# Fitting a minibinder to a RES/Xre antitoxin

The site posed a mixed chemical problem: hydrophobic side chains on helices lay beside loops bearing charged groups and backbone hydrogen-bond partners. A binder had to cover the former without leaving the latter buried and unpaired. The target was a type II RES/Xre toxin-antitoxin system antitoxin from Azospirillaceae, possibly one domain of it. All structures and binding outcomes here were computed, not measured.

Target sequence: MGRAAARLGGDSAFSTPIRIPADLVRLVTSGFPLASVEALCRTTLSVEELHRLVIPKRTLAHRKARGEPLSPEESDRALRIARIAALADDVFADVGAATQWLRRPTRALDGRAPLDLLASEAGAAIVEDLLMRIAHGIAA

Starting 92-residue minibinder: GEESAADEFIRLVEKFRADPSSAGGKKERFRELYEALYVNPTPESRAEVERLLAERAKNDPNYDPELDEELIYLSYEAHYNKTMRAIERAEQ

Predicted structure:
Amino acid sequence: MGRAAARLGGDSAFSTPIRIPADLVRLVTSGFPLASVEALCRTTLSVEELHRLVIPKRTLAHRKARGEPLSPEESDRALRIARIAALADDVFADVGAATQWLRRPTRALDGRAPLDLLASEAGAAIVEDLLMRIAHGIAA
Amino acid sequence: GEESAADEFIRLVEKFRADPSSAGGKKERFRELYEALYVNPTPESRAEVERLLAERAKNDPNYDPELDEELIYLSYEAHYNKTMRAIERAEQ
Repeated sequence: MGRAAARLGGDSAFSTPIRIPADLVRLVTSGFPLASVEALCRTTLSVEELHRLVIPKRTLAHRKARGEPLSPEESDRALRIARIAALADDVFADVGAATQWLRRPTRALDGRAPLDLLASEAGAAIVEDLLMRIAHGIAA
Repeated sequence: GEESAADEFIRLVEKFRADPSSAGGKKERFRELYEALYVNPTPESRAEVERLLAERAKNDPNYDPELDEELIYLSYEAHYNKTMRAIERAEQ
């Protein structure tokens, strides 16, 4: 659980301690600090992926110029990606394998990469289900 | 009769997750199974996967073997990595 918060910058980015998943959910309503965007780029997404999946480039520049946090919708996208990336780490138990899988076109997703489905909550639910099936696949 | 590479792999996953310190000298065998099942699949291991898919298809007319095949290979990778991580932590 702290793995999702760490991808968003943890105590370095958030002034309020994040101890449980509900702490992050509450922070979505207030909007994540822009430091979370920087952390997500360091830990999880390329700059291109960030602008495609979380916040467009022009919008981010506007937020920076005005000292504004992410919107609740943008924060929800960031949280979704951080949570799924952390889950993939847990399932594959290897950061390289998880990173590669998230970007690998896959038959289960009609040739799309799992990361590309994270643009929506419905897509994230599909990816999460797929990760659970992989975790429980051929072994007990 | 004879235990297949996939069956042995699964058995070792279950054993080493329940007791990572039990790996001992079987760690190398476990790596060899992973090599034969996933990294460089042998004709025998590929045939075994195909038999598994065929058996699963008998029980489900809506079964998608291409999807399940992909998930099987991903599951080999996931379980291997997680089991090796547990073994390595126990060795510290």

Below, residues numbered 90 or higher belong to the target, and lower numbers to the binder. Initially, binder helix 4 ran from target Arg107 and Ala108, past Ile134, to Phe92 and Ala93, while helix 1 touched Ile138. Each mutant was made from the working design, the best so far, and compared with it.

## 1. p.Arg56Ala and p.Asn81Val

Against the target, this mutant was predicted to perform far worse than the working design. It had no reliable pose. Arg56 in helix 3 had grazed Gly137, and Asn81 in helix 4 had rested against Ala93 and Asp94. Valine may have suited that polar edge poorly, but neither change was isolated.

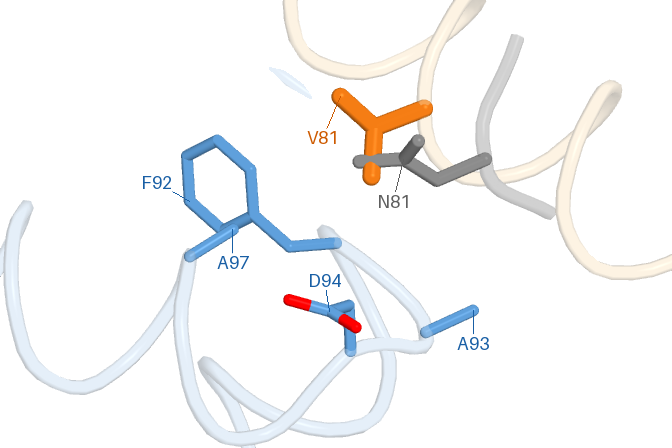
Binder p.Asn81Val near target Phe92, Ala93 and Asp94, with the old side chain gray, the new one orange and target residues blue. Only one of the repeated predictions is pictured each time, with dashes for its possible hydrogen bonds; the description keeps to bonds found in a majority of the models.

## 2. p.Val13His and p.Leu71Phe

Flagging p.Val13His with p.Leu71Phe: predicted binding was far looser, with no dependable placement. Val13 in helix 1 had lacked steady target contact, whereas Leu71 had nestled against Leu130, Arg133 and Ile134. A rigid ring might have crowded that patch, though histidine could also have disturbed the fold.

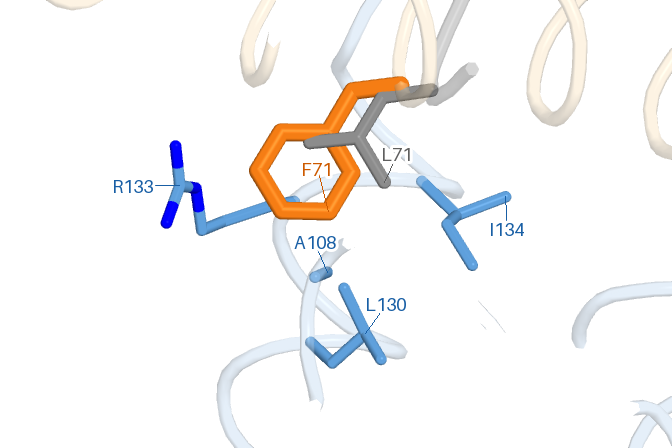
Binder p.Leu71Phe near target Leu130, Arg133 and Ile134.

## 3. p.Ile10Val

Relative to the working design, p.Ile10Val gave a roughly equivalent predicted binder. Both side chains touched Ile138 from helix 1, so the extra carbon seemed dispensable. Ile10 stayed.

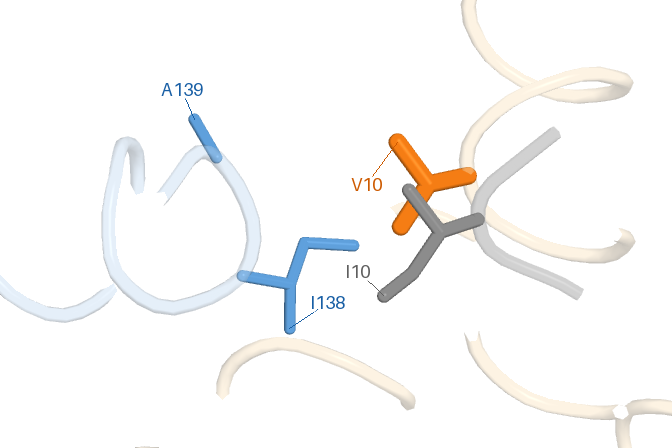
Binder p.Ile10Val near target Ile138 and Ala139.

## 4. p.Leu67Ala and p.Lys82Gly

With these changes, predicted affinity rose. Leu67 had touched Ala108; alanine also contacted Arg107, as did neighboring Glu66. Glycine gave up lysine's hydrogen bond to the Asp90 backbone and only grazed Ala93. Less bulk may have let helix 4 settle closer, although credit could not be divided. This became the working design.

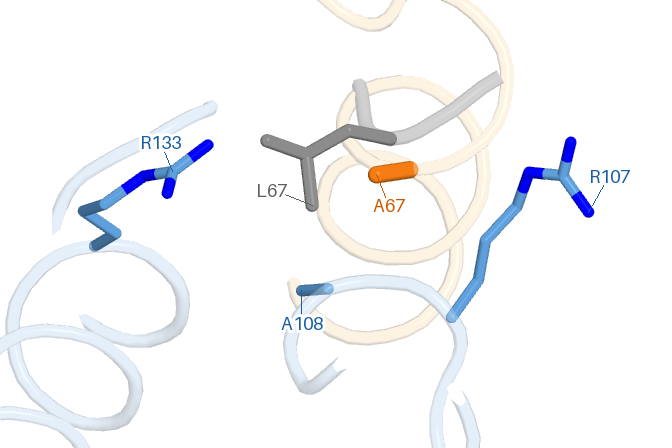
Binder p.Leu67Ala near target Arg107 and Ala108.

## 5. p.Ala78Val

The p.Ala78Val mutant was predicted to perform worse. Valine kept alanine's contacts with Val91 and Phe92 and reached Ile134, while Arg85 gained a salt bridge to Asp94. However, Leu74 lost Trp101, and Ser75 lost its hydrogen bond to the Ile138 backbone. The branched side chain probably wedged the helix away.

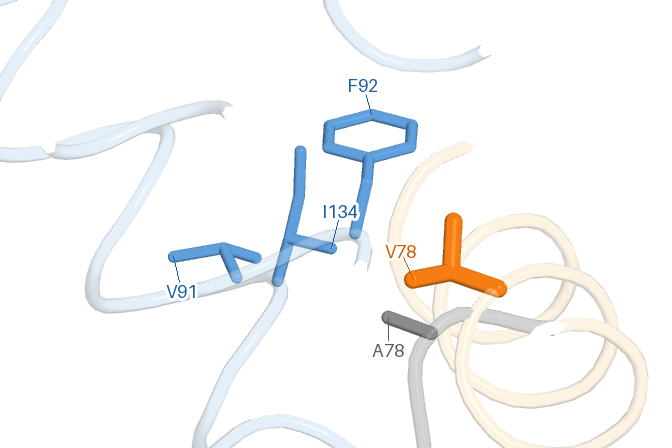
Binder p.Ala78Val near target Val91, Phe92 and Ile134.

## 6. p.Leu71Gln and p.Ile72Arg

Flagging p.Leu71Gln with p.Ile72Arg: binding was expected to be much looser, and no convincing pose emerged. Leu71 had covered Leu130, Arg133 and Ile134, while Ile72 had brushed Ile138. Both replacements brought polar groups toward largely hydrophobic surface, a plausible shared cost.

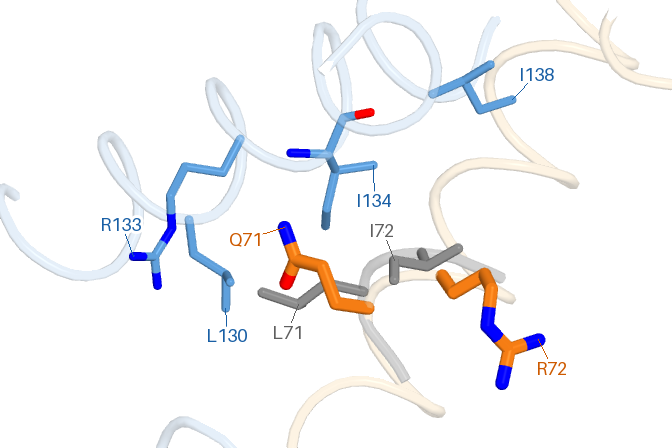
Binder p.Leu71Gln and p.Ile72Arg near target Leu130, Arg133, Ile134 and Ile138.

## 7. p.Gly82Ser

Relative to the working design, p.Gly82Ser made an essentially equivalent binder in the prediction. Serine, like glycine, scarcely reached Ala93. Asn81 gained a hydrogen bond to the Phe92 backbone without evident benefit, and Gly82 stayed.

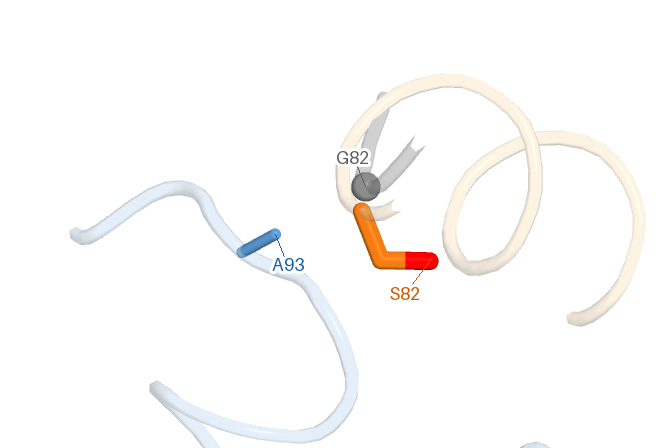
Binder p.Gly82Ser near target Ala93.

## 8. p.Ala67Leu and p.His79Glu

For this pair, computed affinity fell sharply. Restored Leu67 touched Ala108 but not Arg107. Glu79 still met Ile138 but lacked histidine's hydrogen bond to the Ala135 backbone, perhaps because a carboxylate cannot donate to a carbonyl. The pose shifted, separating Ile10 from Ile138, Arg56 from Gly137 and Leu71 from Leu130. Either change could have contributed.

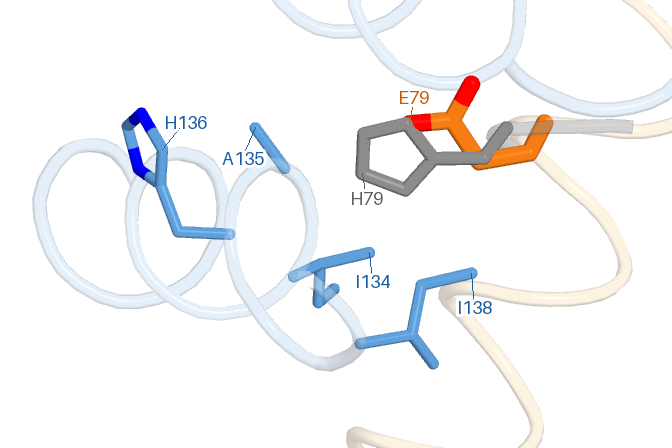
Binder p.His79Glu near target Ala135 and Ile138.

## 9. p.Ile72Ala

Against the target, p.Ile72Ala was predicted to perform worse. The light touch on Ile138 disappeared, along with Phe9's contact there and Arg56's hydrogen bond to the Gly137 backbone. New backbone bonds from Asn81 to Phe92 and Arg85 to Ala93 did not compensate. Ile72 may have braced its neighbors around Ile138.

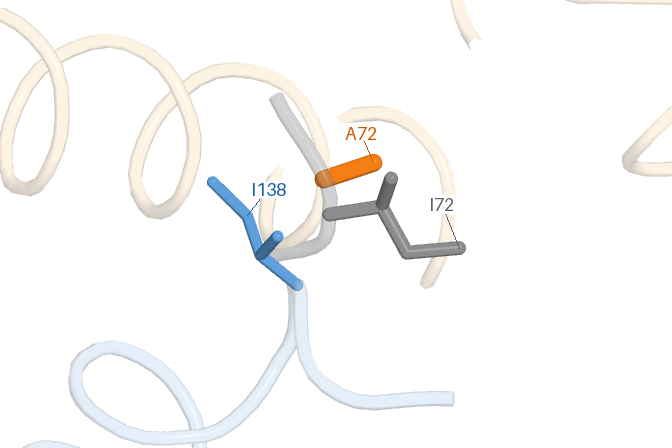
Binder p.Ile72Ala near target Ile138.

## 10. p.Gly82Gln

Flagging p.Gly82Gln: predicted binding was tighter. Where glycine had skimmed Ala93, glutamine lay against it and hydrogen-bonded to the Val91 backbone. Asn81 also engaged Ala93 and the Phe92 backbone. Serine had brought that Phe92 bond too, so glutamine's longer reach seemed the likelier explanation. Gln82 entered the working design.

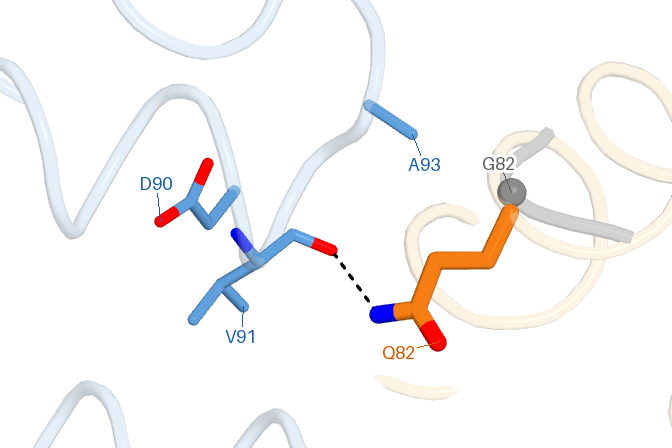
Binder p.Gly82Gln near target Asp90, Val91 and Ala93.

## 11. p.Glu70Asp and p.Leu74Met

Together, these changes made a much poorer predicted binder. The shorter Asp70 kept the Arg107 backbone bond but lost Thr106. Met74 retained Trp101 and Ile134 while trading Phe92 for Thr106. Glu77 picked up Phe92, and Leu71 lost Leu130. Preserving charge and hydrophobicity apparently did not preserve the fit.

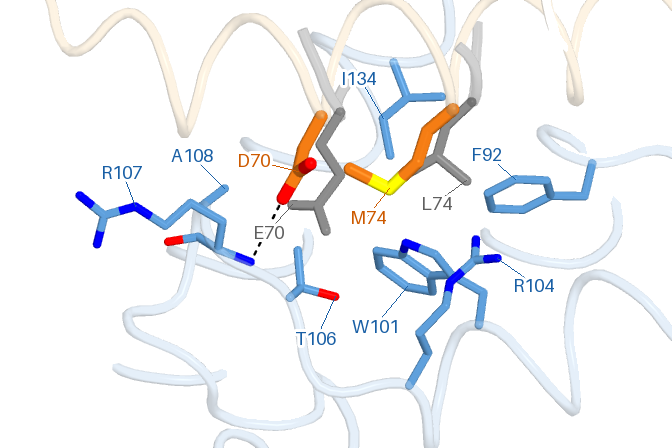
Binder p.Glu70Asp and p.Leu74Met near target Phe92, Trp101, Thr106, Arg107 and Ile134.

## 12. p.Glu70His and p.Leu74Phe

With this pair, modelled affinity dropped steeply. His70 touched Arg107 but lost glutamate's backbone bond there and its Thr106 contact. Phe74 kept leucine's partners and added Arg104, while Glu77 reached Phe92. The added packing may not have repaid the loss of Glu70, though phenylalanine's own effect remained unknown.

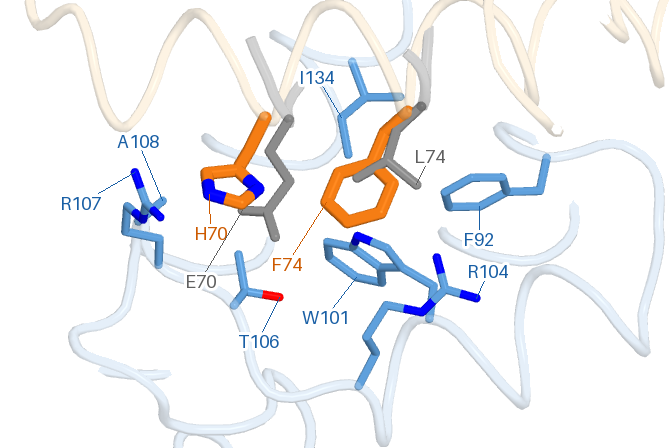
Binder p.Glu70His and p.Leu74Phe near target Phe92, Trp101, Arg104, Thr106 and Arg107.

## 13. p.Phe9Ile and p.Glu77Arg

This mutant was predicted to perform far worse and could not be placed reliably. Phe9 had leaned on Ile138, and Glu77 had just grazed Phe92 and Ala97. Altered helix 1 packing or the charge reversal might have mattered, but the contacts did not settle it.

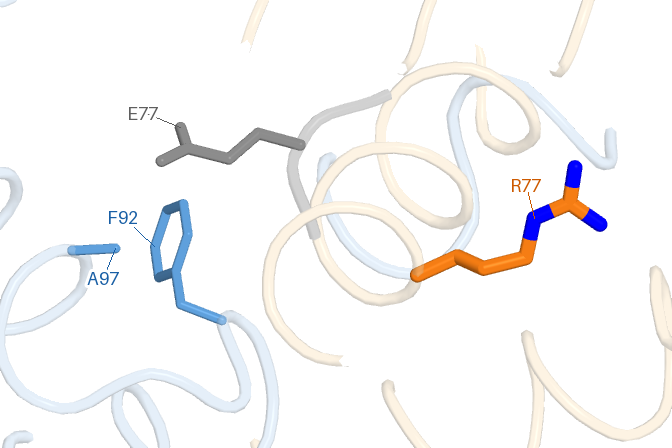
Binder p.Glu77Arg, laid onto the earlier design's pose, near target Phe92 and Ala97.

## 14. p.Ser75Leu and p.Asn81Arg

Flagging p.Ser75Leu with p.Asn81Arg: expected binding was far looser, without a credible pose. Ser75 had sat against Gly137, hydrogen-bonding to the Ile134 and Ile138 backbones, which leucine's side chain could not do. Asn81 had bonded to the Phe92 backbone. Enlarging either small polar residue could have obstructed close approach.

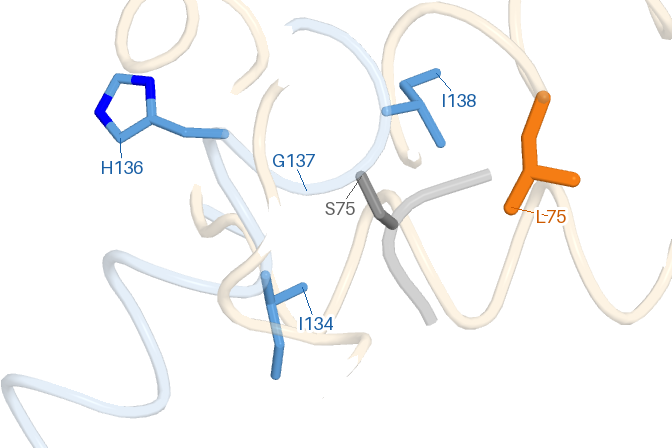
Binder p.Ser75Leu, laid onto the earlier design's pose, near target Ile134, Gly137 and Ile138.

## 15. p.Leu74Asn and p.His79Asn

Relative to the working design, these changes made a better predicted binder. Asn74 kept Phe92 and Ile134 but released Trp101. Asn79 preserved the Ala135 backbone bond and Ile138 contact. Glu77 gained packing on Phe92 and Gln82 on Val91, while Leu71 lost Leu130. Compact amides may have seated the helix better, but the contacts gave no clear explanation. Both changes were carried forward.

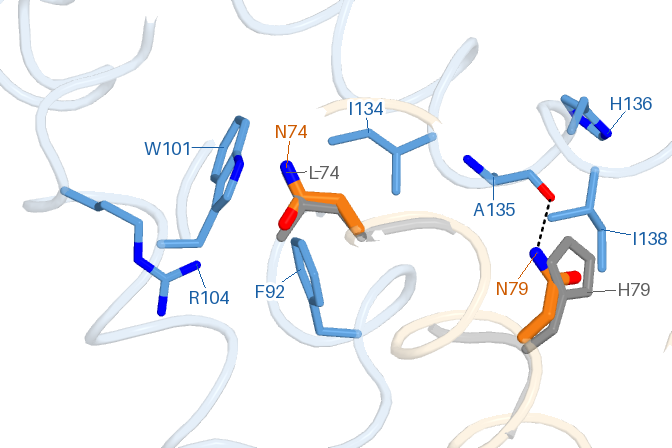
Binder p.Leu74Asn and p.His79Asn near target Phe92, Trp101, Ile134, Ala135 and Ile138.

## 16. p.Asp64Tyr and p.Ala67Phe

For this mutant, predicted affinity was lowered. Asp64, in a binder loop, had formed a salt bridge with Arg107; tyrosine found no steady partner. Phe67 kept Ala108 but lost Arg107, and Glu66's salt bridge to that arginine also went, as did Gln82's packing on Val91. Aromatic bulk seemed a poor substitute for charge pairing.

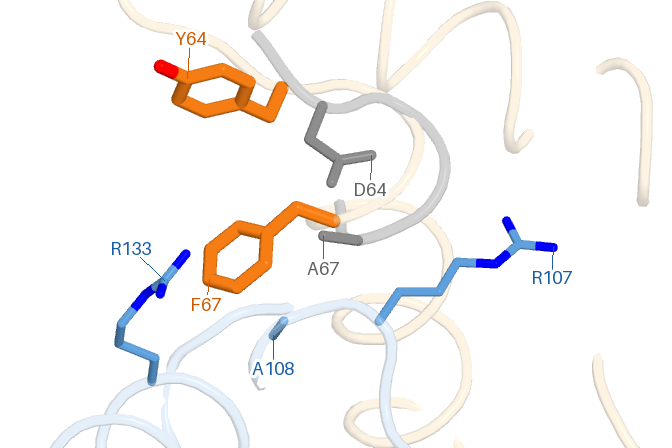
Binder p.Asp64Tyr and p.Ala67Phe near target Arg107 and Ala108.

## 17. p.Glu70Ser and p.Asn74Ser

Against the target, this pair was predicted to perform far worse. Ser70 hardly reached Thr106 and Ala108, forfeiting glutamate's bonds to the Arg107 and Ala108 backbones. Ser74 kept Phe92 and Ile134. Leu71 regained Leu130, but Asn79 lost its Ala135 bond. Shortening Glu70 was the likelier cause, though it was not isolated.

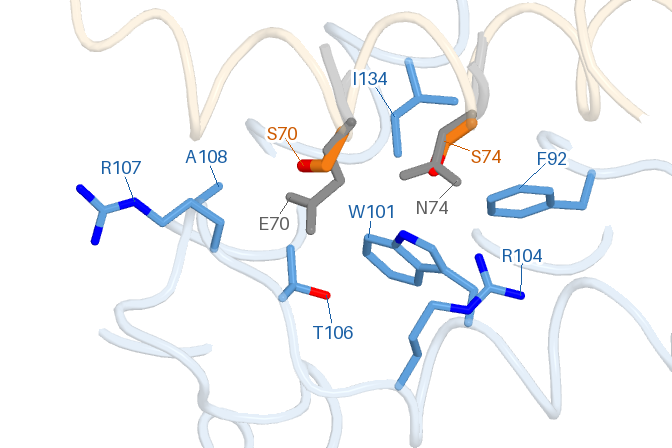
Binder p.Glu70Ser and p.Asn74Ser near target Phe92, Thr106, Arg107, Ala108 and Ile134.

## 18. p.Asp64Phe and p.Leu71Trp

Flagging p.Asp64Phe with p.Leu71Trp: modelled binding was much looser. Asp64, Glu66 and Ala67 all lost interactions with Arg107. Trp71 kept Arg133 and Ile134, adding an Arg133 backbone bond and a Gly137 contact. However, Ser75 lost Gly137, and Arg56 approached the like-charged Arg133. Crowding and poorer charge pairing probably outweighed the gains.

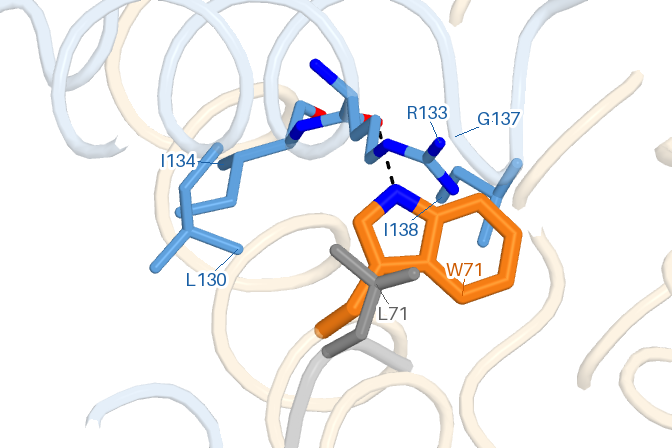
Binder p.Leu71Trp near target Arg133, Ile134 and Gly137.

## 19. p.Leu71Gln

Alone, p.Leu71Gln made a poorer predicted binder than the working design. Leucine had packed against Arg133 and Ile134; glutamine merely brushed them and Gly137. Ser75 also lost its Ile138 backbone bond. This suggested that the position needed nonpolar packing.

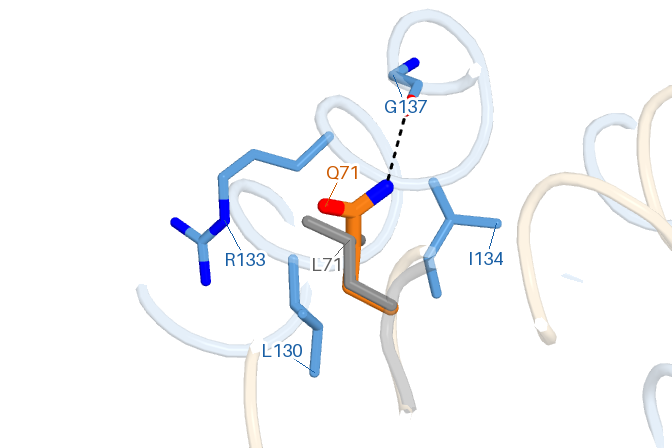
Binder p.Leu71Gln near target Arg133, Ile134 and Gly137.

## What the target wanted

The best design was mutant 15, carrying p.Leu67Ala, p.Leu74Asn, p.His79Asn and p.Lys82Gln. It was predicted to bind far better than the start, with a confidently modelled interface.

Final sequence: GEESAADEFIRLVEKFRADPSSAGGKKERFRELYEALYVNPTPESRAEVERLLAERAKNDPNYDPEADEELIYNSYEANYNQTMRAIERAEQ

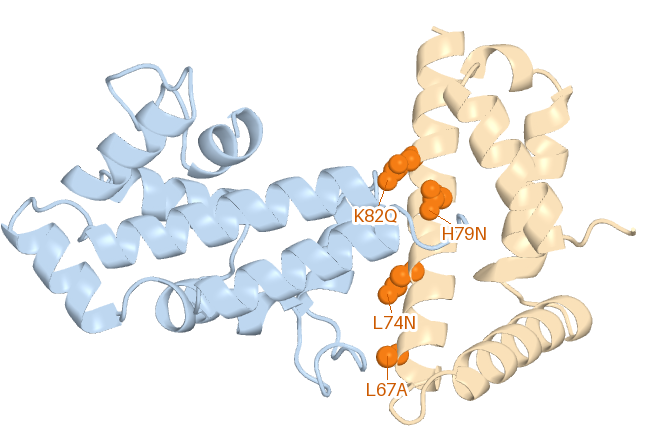
The whole final complex, with the target pale blue, the binder pale orange and side chains differing from the start as orange spheres.

The predictions favored a closely seated helix 4. At one end, acidic Asp64 and Glu66 paired with target Arg107 beside a small Ala67, while Glu70 reached the Arg107 and Ala108 backbones. In the middle, they favored aliphatic Leu71 against Ile134, compact Asn74 and Ala78 against Phe92, and hydrophobic support around Ile138 from Phe9, Ile72 and isoleucine or valine at position 10. Neutral polar side chains suited the target's backbone: Ser75 at Ile134 and Ile138, Asn79 at Ala135, Asn81 at Phe92 and the longer Gln82 at Val91.

Single changes argued against valine at 78, glutamine at 71 and alanine at 72. Paired changes argued, less certainly, against replacing Asp64 or Glu70, adding bulk at 67, 71 or 75, and placing an acid at 79. Overall, the predictions favored close fit, charge pairing and backbone hydrogen bonds over larger side chains that simply touched more of the target.